Tuning a nanobody against a virulence factor domain-containing protein

Target, from unclassified Gammaproteobacteria: MAKLKIVYWNDIPGQVVVRVGRRSTRIRLPARFMRAIERASYRLKKQGKDAFFDPWHDVDQPFDGDIREQAKVLVRTLEEHYSEEVLDKLIRASGKDETRSLDS

Starting nanobody: EVQLVESGGGLVQPGRSLTLSCAASGFTISDYFMGWYRQAPGKQRELVAAIYRSFTDYADSVKGRFTISRDNAKNSIYLQMNSLRPEDTALYYCARADFPGSDSFEVWGQGTQVTVSS

In silico complex, binder last:
Amino acid sequence: MAKLKIVYWNDIPGQVVVRVGRRSTRIRLPARFMRAIERASYRLKKQGKDAFFDPWHDVDQPFDGDIREQAKVLVRTLEEHYSEEVLDKLIRASGKDETRSLDS
Amino acid sequence: EVQLVESGGGLVQPGRSLTLSCAASGFTISDYFMGWYRQAPGKQRELVAAIYRSFTDYADSVKGRFTISRDNAKNSIYLQMNSLRPEDTALYYCARADFPGSDSFEVWGQGTQVTVSS
């Protein structure tokens, strides 16, 4: 059984995971993603919410055909969607995608 | 290759302190999520403490008594255990993960025994 997943910290993605049977391959996103997670985490810590480890979760992704090719497409899609400006907005919101971002 | 080696366990009286060490080889610990787990006989393995960069997390049962730390120059993590209690008796494991999440800790040490007894 094969699964394609994104590992998120709140609404900021950190990696893509390809699982085939018992084997997992983890694809890290560019460093700016983890830096954004860290910056958002520091904002929560300043608010007295020391929860860096709590917000991590996986989201299953549908795919057709070759899972490894679909994983490459997914990584590129995440890189294109999460521009520096999008990540900055997420950082200011402590990693959460506010309804305001949906208005654009 | 990739290894984690725990040390510093032993037999101690309640109320005493003990420091566990975990030396890593084959990778640079600053790039990974590192943690301490423990397992008492007949119980499931449980997270004790985790560290990533300056971020730490602790099980509720050890908060205020245990401190996780990292020394990048020695490629090691430590667990300072103060005010030890009999319920802290367990085999303590060092573990590594690339990212938190389901099935995230995939590299484990062999463990070091801590026994807290009168």

The site combines a helix, several strands and an aromatic loop. Numbering runs sequentially along each chain, and residues belong to the binder unless marked as the target's. F33 in CDR1 and A50, Y52, F55 and D57 in CDR2 gather around the target's loop residues F52 and F53, while R53 pairs with target E38 on the helix. CDR3 meets the strands at target Q15, R26 and W56.

All structures and binding changes here are computed predictions, with no measurement behind them. Each mutant is built on the best design so far, the baseline, and compared with it.

1. Y52→K + R53→K + D98→P + F99→E. Y52 contacts target M34, E38 and F52, R53 pairs with target E38, D98 grazes target R28, and F99 lies against target G14, Q15, M34 and W56. The mutant ranks far worse, and no reliable pose emerges. Trading two packed rings for charges probably removes important hydrophobic contact.

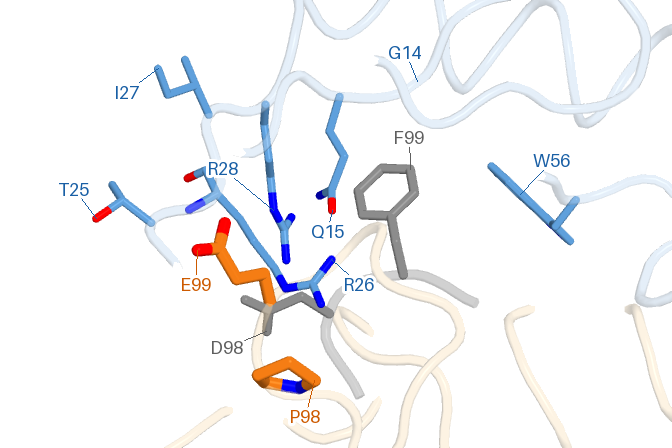
F99→E and D98→P overlaid on the baseline pose near target Q15, R26 and W56, with old side chains gray, new ones orange and target residues blue. Only one of the repeated predictions is pictured each time, with dashes for its possible hydrogen bonds; a bond that most other predictions lack is treated as absent in the text.

2. F33→D + D98→K + F99→W + S104→F. F33 rests on target F52 and F53, and F99 reaches target W56, while D98 and S104 only brush target R28 and R26, respectively. This scores far below the baseline and cannot be placed with confidence. A carboxylate facing two phenyl rings is a plausible cause, though any of the four mutations could contribute.

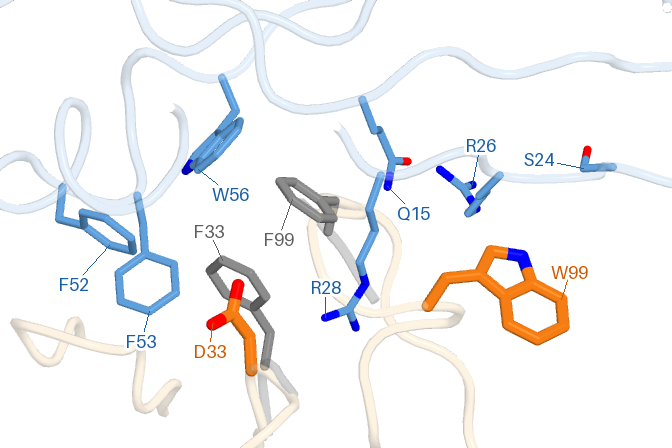
F99→W and F33→D overlaid on the baseline pose, with target F52, F53 and W56.

3. F33→H + A50→D + F99→Y. F33 and A50 both touch target F53, and F99 spans target Q15, M34 and W56. The result ranks far worse, with no dependable pose. The target's aromatic loop likely makes a poor partner for two more polar side chains, and the tyrosine's effect cannot be separated from theirs.

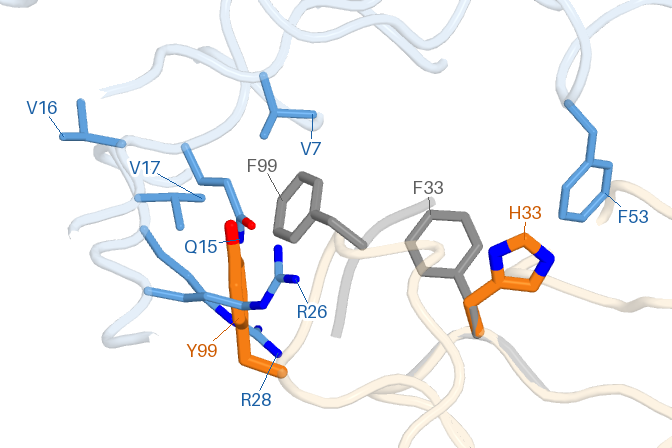
F99→Y and F33→H overlaid on the baseline pose, with target V7, Q15 and F53.

4. A50→L + D57→K + D98→L. A50 and D57 touch target F53, with D57 also close to the like-charged target D54, and D98 hardly reaches target R28. This mutant scores above the baseline and replaces it. L50 and K57 keep contact with target F53, and K57 forms a salt bridge with target D54. L98 lies across target V17, S24 and R26, with a backbone hydrogen bond to target Q15. The pose shifts: D31 gains a backbone hydrogen bond to target R26, and Y52 and F55 reach target F53 while leaving target E38 and S41, respectively. Turning repulsion into attraction and covering more strand surface may both help.

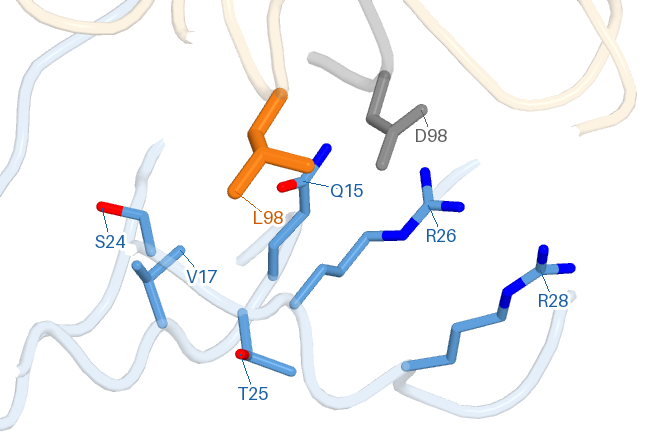
D98→L beside target Q15, V17, S24 and R26.

5. T56→N + P100→S. T56 skims target K49 and F53, whereas P100 sits against target F53 and W56. The pair ranks worse. N56 stays peripheral, and S100 touches target F53 and hydrogen bonds to its backbone but loses target W56. The new bond may not repay the loss of proline's rigidity and nonpolar surface.

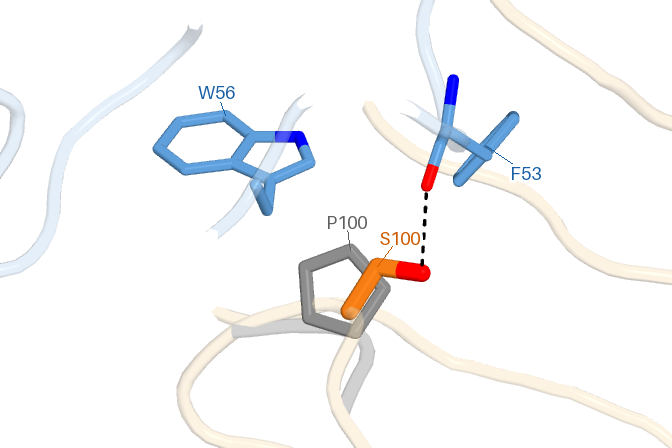
P100→S with target F53 and W56.

6. R53→K + F55→M + K57→E. R53 and K57 form salt bridges with target E38 and D54, respectively, and F55 contacts target E38, Y42, F52 and F53. This scores below the baseline. K53 preserves its salt bridge, but M55 retains only the target's two phenylalanines, and E57 puts negative charge beside target D54. Reduced packing and renewed repulsion are the likely costs.

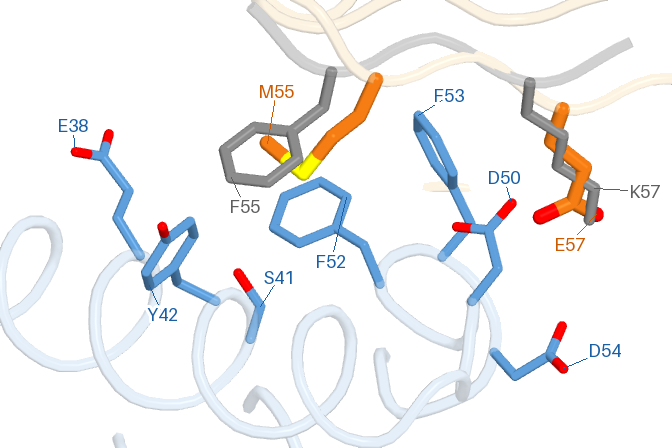
F55→M and K57→E among target E38, Y42, F52, F53 and D54.

7. F33→V + F55→V. Both rings press on target F52 and F53, with F33 also reaching target W56 and F55 target E38 and Y42. The double mutant ranks worse. V33 scarcely meets target F53, and V55 keeps only target F52 and F53. Hydrophobicity alone seems insufficient when the side chains are this short.

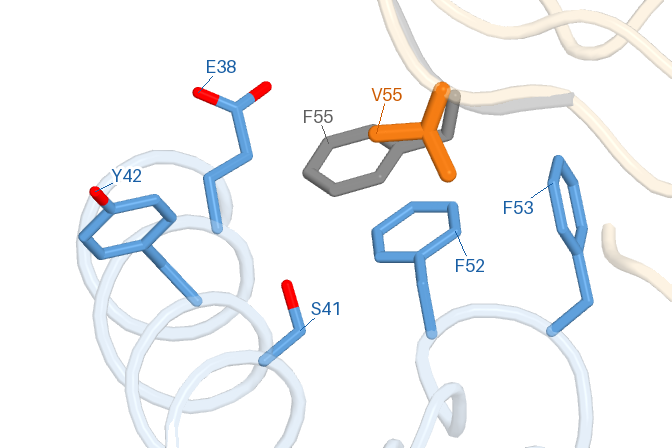
F55→V near target E38, Y42, F52 and F53.

8. F33→Y + F55→V + K57→E + A97→R. F33 and F55 pack against the target's aromatic loop, K57 pairs with target D54, and A97 has no consistent contact. The combination scores far below the baseline and yields no trustworthy pose. Two mutations recur from earlier losing mutants, and the extra hydroxyl or bulky arginine may add crowding.

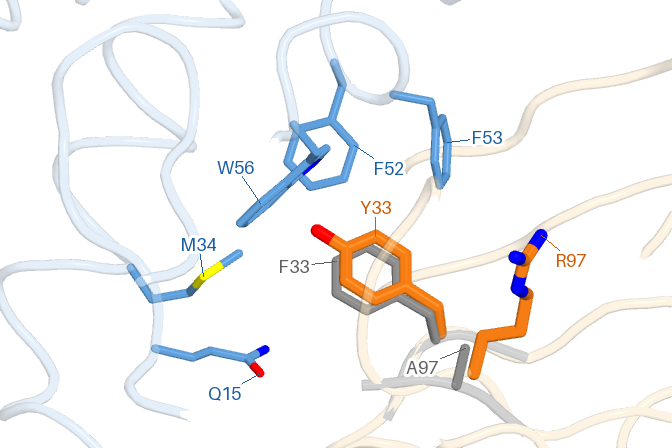
F33→Y and A97→R overlaid on the baseline pose, with target Q15, F52, F53 and W56.

9. F33→Y + R53→V + K57→W. F33 nestles against target F52, F53 and W56, while R53 and K57 pair with target E38 and D54. This ranks far worse, and its placement is uncertain. Neither salt bridge can survive these swaps, which may be the reason, or tyrosine's hydroxyl may fit poorly among the target's rings.

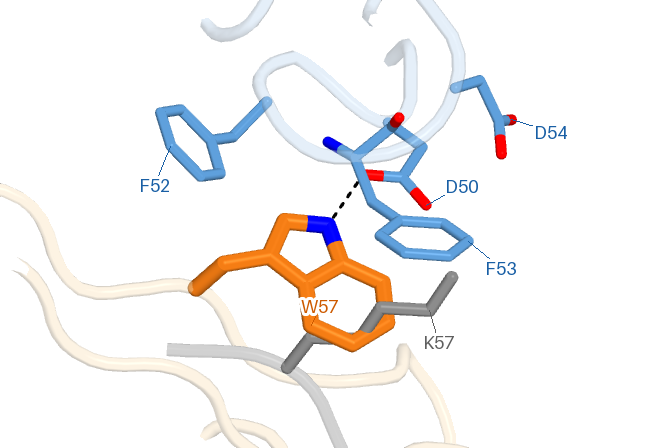
K57→W beside target D50, F53 and D54.

10. Y32→K + L98→V. Y32 lightly touches target R26, and L98 covers target V17, S24 and R26. The mutant scores below the baseline. K32 stays marginal, while V98 keeps the backbone bond to target Q15 but packs only against target V17. D31 loses its bond to target R26, although Y52 regains one to target E38. Thinner strand coverage, or a lysine near the target's arginine, could explain the drop.

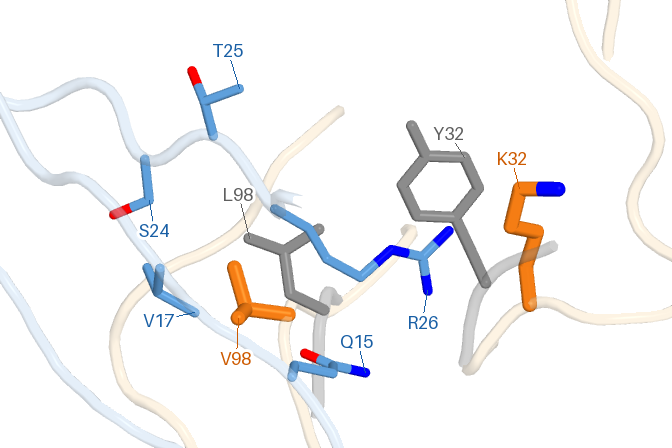
L98→V and Y32→K with target Q15, V17, S24 and R26.

11. L50→A + L98→A + F99→Y. L50 touches target F53, L98 spans the target's strands, and F99 now lies on target V7, W56 and D58. This one ranks worse. A50 still meets target F53, but F33 and Y52 lose it. A98 makes only glancing contacts, and Y99 rests on target V7 and W56. The two alanines probably leave both patches underfilled.

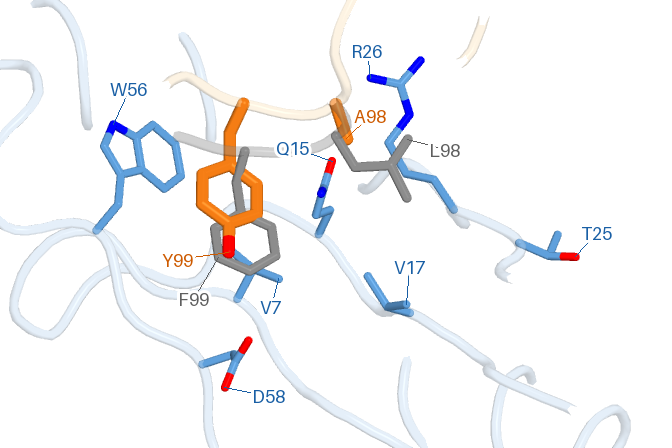
F99→Y and L98→A with target V7, V17, W56 and D58.

12. F99→Y + E106→R. F99 contacts target V7, W56 and D58, while E106 just grazes target S24. The pair ranks better and becomes the baseline. Y99 packs against target V7 and D58 and hydrogen bonds to the latter. R106 finds no lasting partner, and D103 comes near the like-charged target D58. The tyrosine's bond is the likeliest benefit, though the mutations are not tested separately.

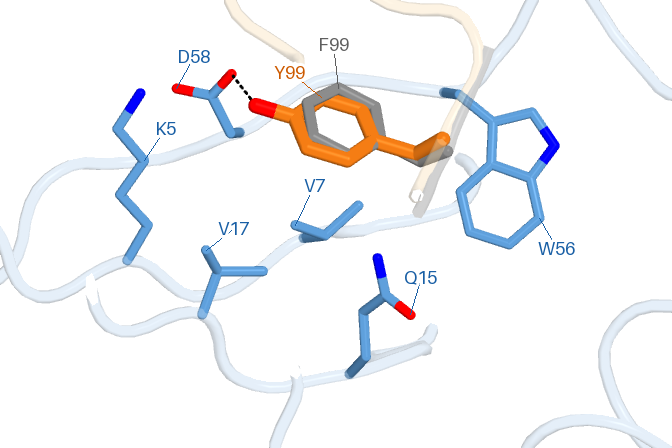
F99→Y near target V7, W56 and D58.

13. K57→F + L98→E. K57 touches target D50 and F53 and pairs with target D54, while L98 covers target V17 and S24 and bonds to target Q15. This scores far below the baseline. F57 keeps only target F53 and E98 packs only against target R26, although Y99 picks up target W56. Losing the salt bridge and the leucine's hold on the strands together probably accounts for it.

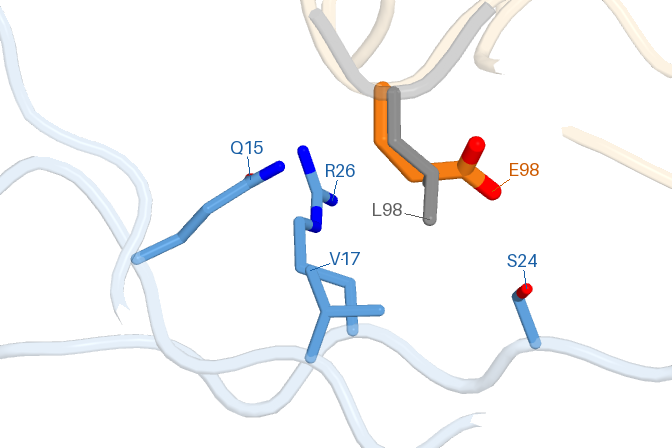
L98→E with target Q15, V17, S24 and R26.

14. D31→Y + F55→W + F105→M. D31 has a backbone hydrogen bond to target R26 and a salt bridge with target R28. F55 contacts target E38, F52 and F53, and F105 brushes target S24. The mutant ranks far worse, without a credible pose. Tyrosine cannot supply the aspartate's charge, and tryptophan may be too large between the target's helix and loop.

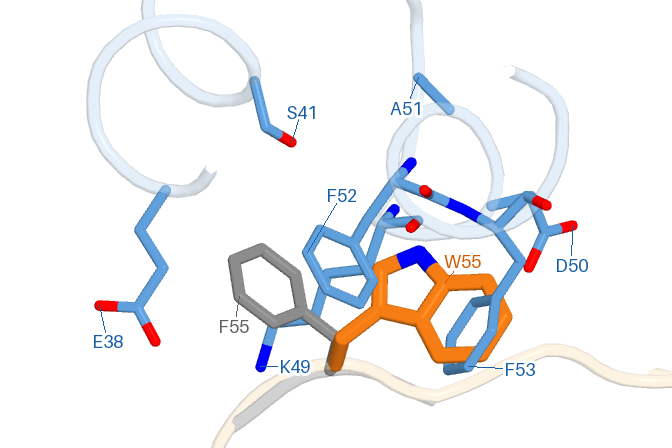
F55→W overlaid on the baseline pose, with target E38, S41, F52 and F53.

15. L50→A + F55→L + K57→D + Y99→F. L50, F55 and K57 all touch target F53, K57 pairs with target D54, and Y99 bonds to target D58. The set scores far below the baseline, and no pose is reliable enough to read. It presumably suffers from giving up the polar partners of both target aspartates while trimming the packing around the loop.

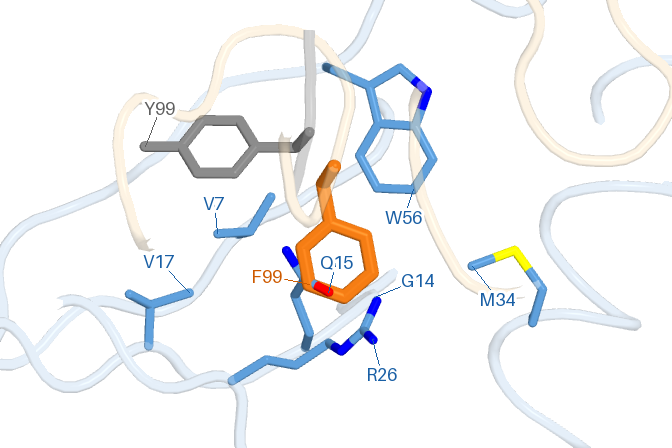
Y99→F overlaid on the baseline pose, with target V7, Q15 and W56.

16. I29→V + R53→G + G101→R + R106→E. R53 lies against target M34 and forms a salt bridge with target E38, while the other three have no persistent contact. The mutant scores above the baseline, and all four mutations are kept. V29 and G53 have no stable partner, and R101 skims target W56 and H57. E106 packs against target R23 and S24, hydrogen bonding to the serine's side chain and backbone. L98 adds target T25, and D103 no longer sits close to target D58. These gains along the strands plausibly outweigh the lost salt bridge.

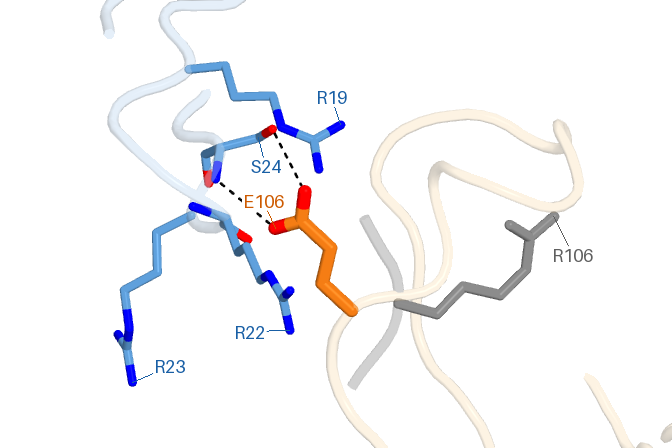
R106→E beside target R19, R22, R23 and S24.

17. L50→A + K57→D + L98→A + Y99→F. L50 touches target F53, K57 pairs with target D54, L98 covers target V17 and S24 through R26, and Y99 bonds to target D58. This ranks far worse. D57 faces a like charge, A98 hardly reaches the strands, and F99 packs but lacks the hydrogen bond. A50 keeps target F53, while F33 and Y52 lose it. New bonds from S104 to target S24 and from E106 to the backbone of target R26 apparently cannot compensate.

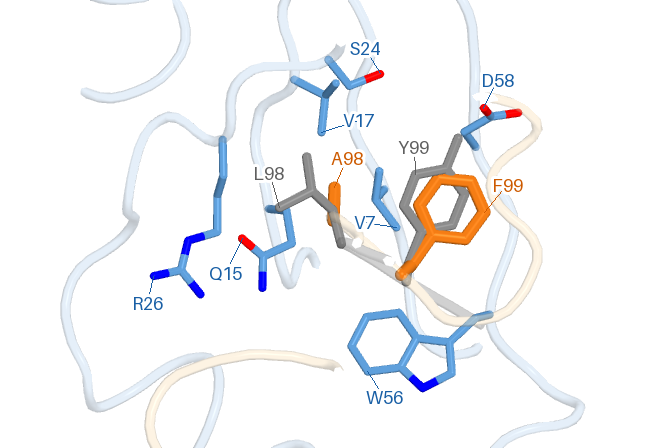
Y99→F and L98→A with target V7, Q15, V17, W56 and D58.

The best design is mutant 16, which ranks far better than the start and has a confidently predicted interface: EVQLVESGGGLVQPGRSLTLSCAASGFTVSDYFMGWYRQAPGKQRELVALIYGSFTKYADSVKGRFTISRDNAKNSIYLQMNSLRPEDTALYYCARALYPRSDSFEVWGQGTQVTVSS

Relative to the start, it carries I29→V + A50→L + R53→G + D57→K + D98→L + F99→Y + G101→R.

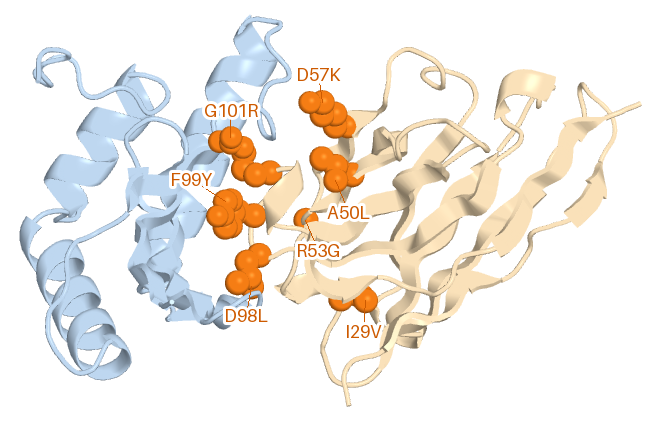
The final complex, with the target pale blue, the binder pale orange and side chains that differ from the start as orange spheres.

For this target, the predictions favor a well-filled hydrophobic cluster around its F52, F53 and W56, built from the binder's F33, L50, Y52, F55 and P100. Every mutant that replaces phenylalanine at binder position 33 or 55 ranks worse, whether the newcomer is smaller, larger or more polar. On the strands, they favor leucine at binder position 98, which covers surface that valine and alanine miss.

Around that core, the favored polar partners are K57 for target D54, Y99 for target D58, D31 for target R26 and R28, and E106 for target S24. The salt bridge to target E38 appears dispensable. Since the mutations always come in groups, these preferences remain inferences. For better predicted binding, avoid acidic residues at binder positions 57 and 98, charges in the aromatic cluster, and shorter side chains at either packing patch.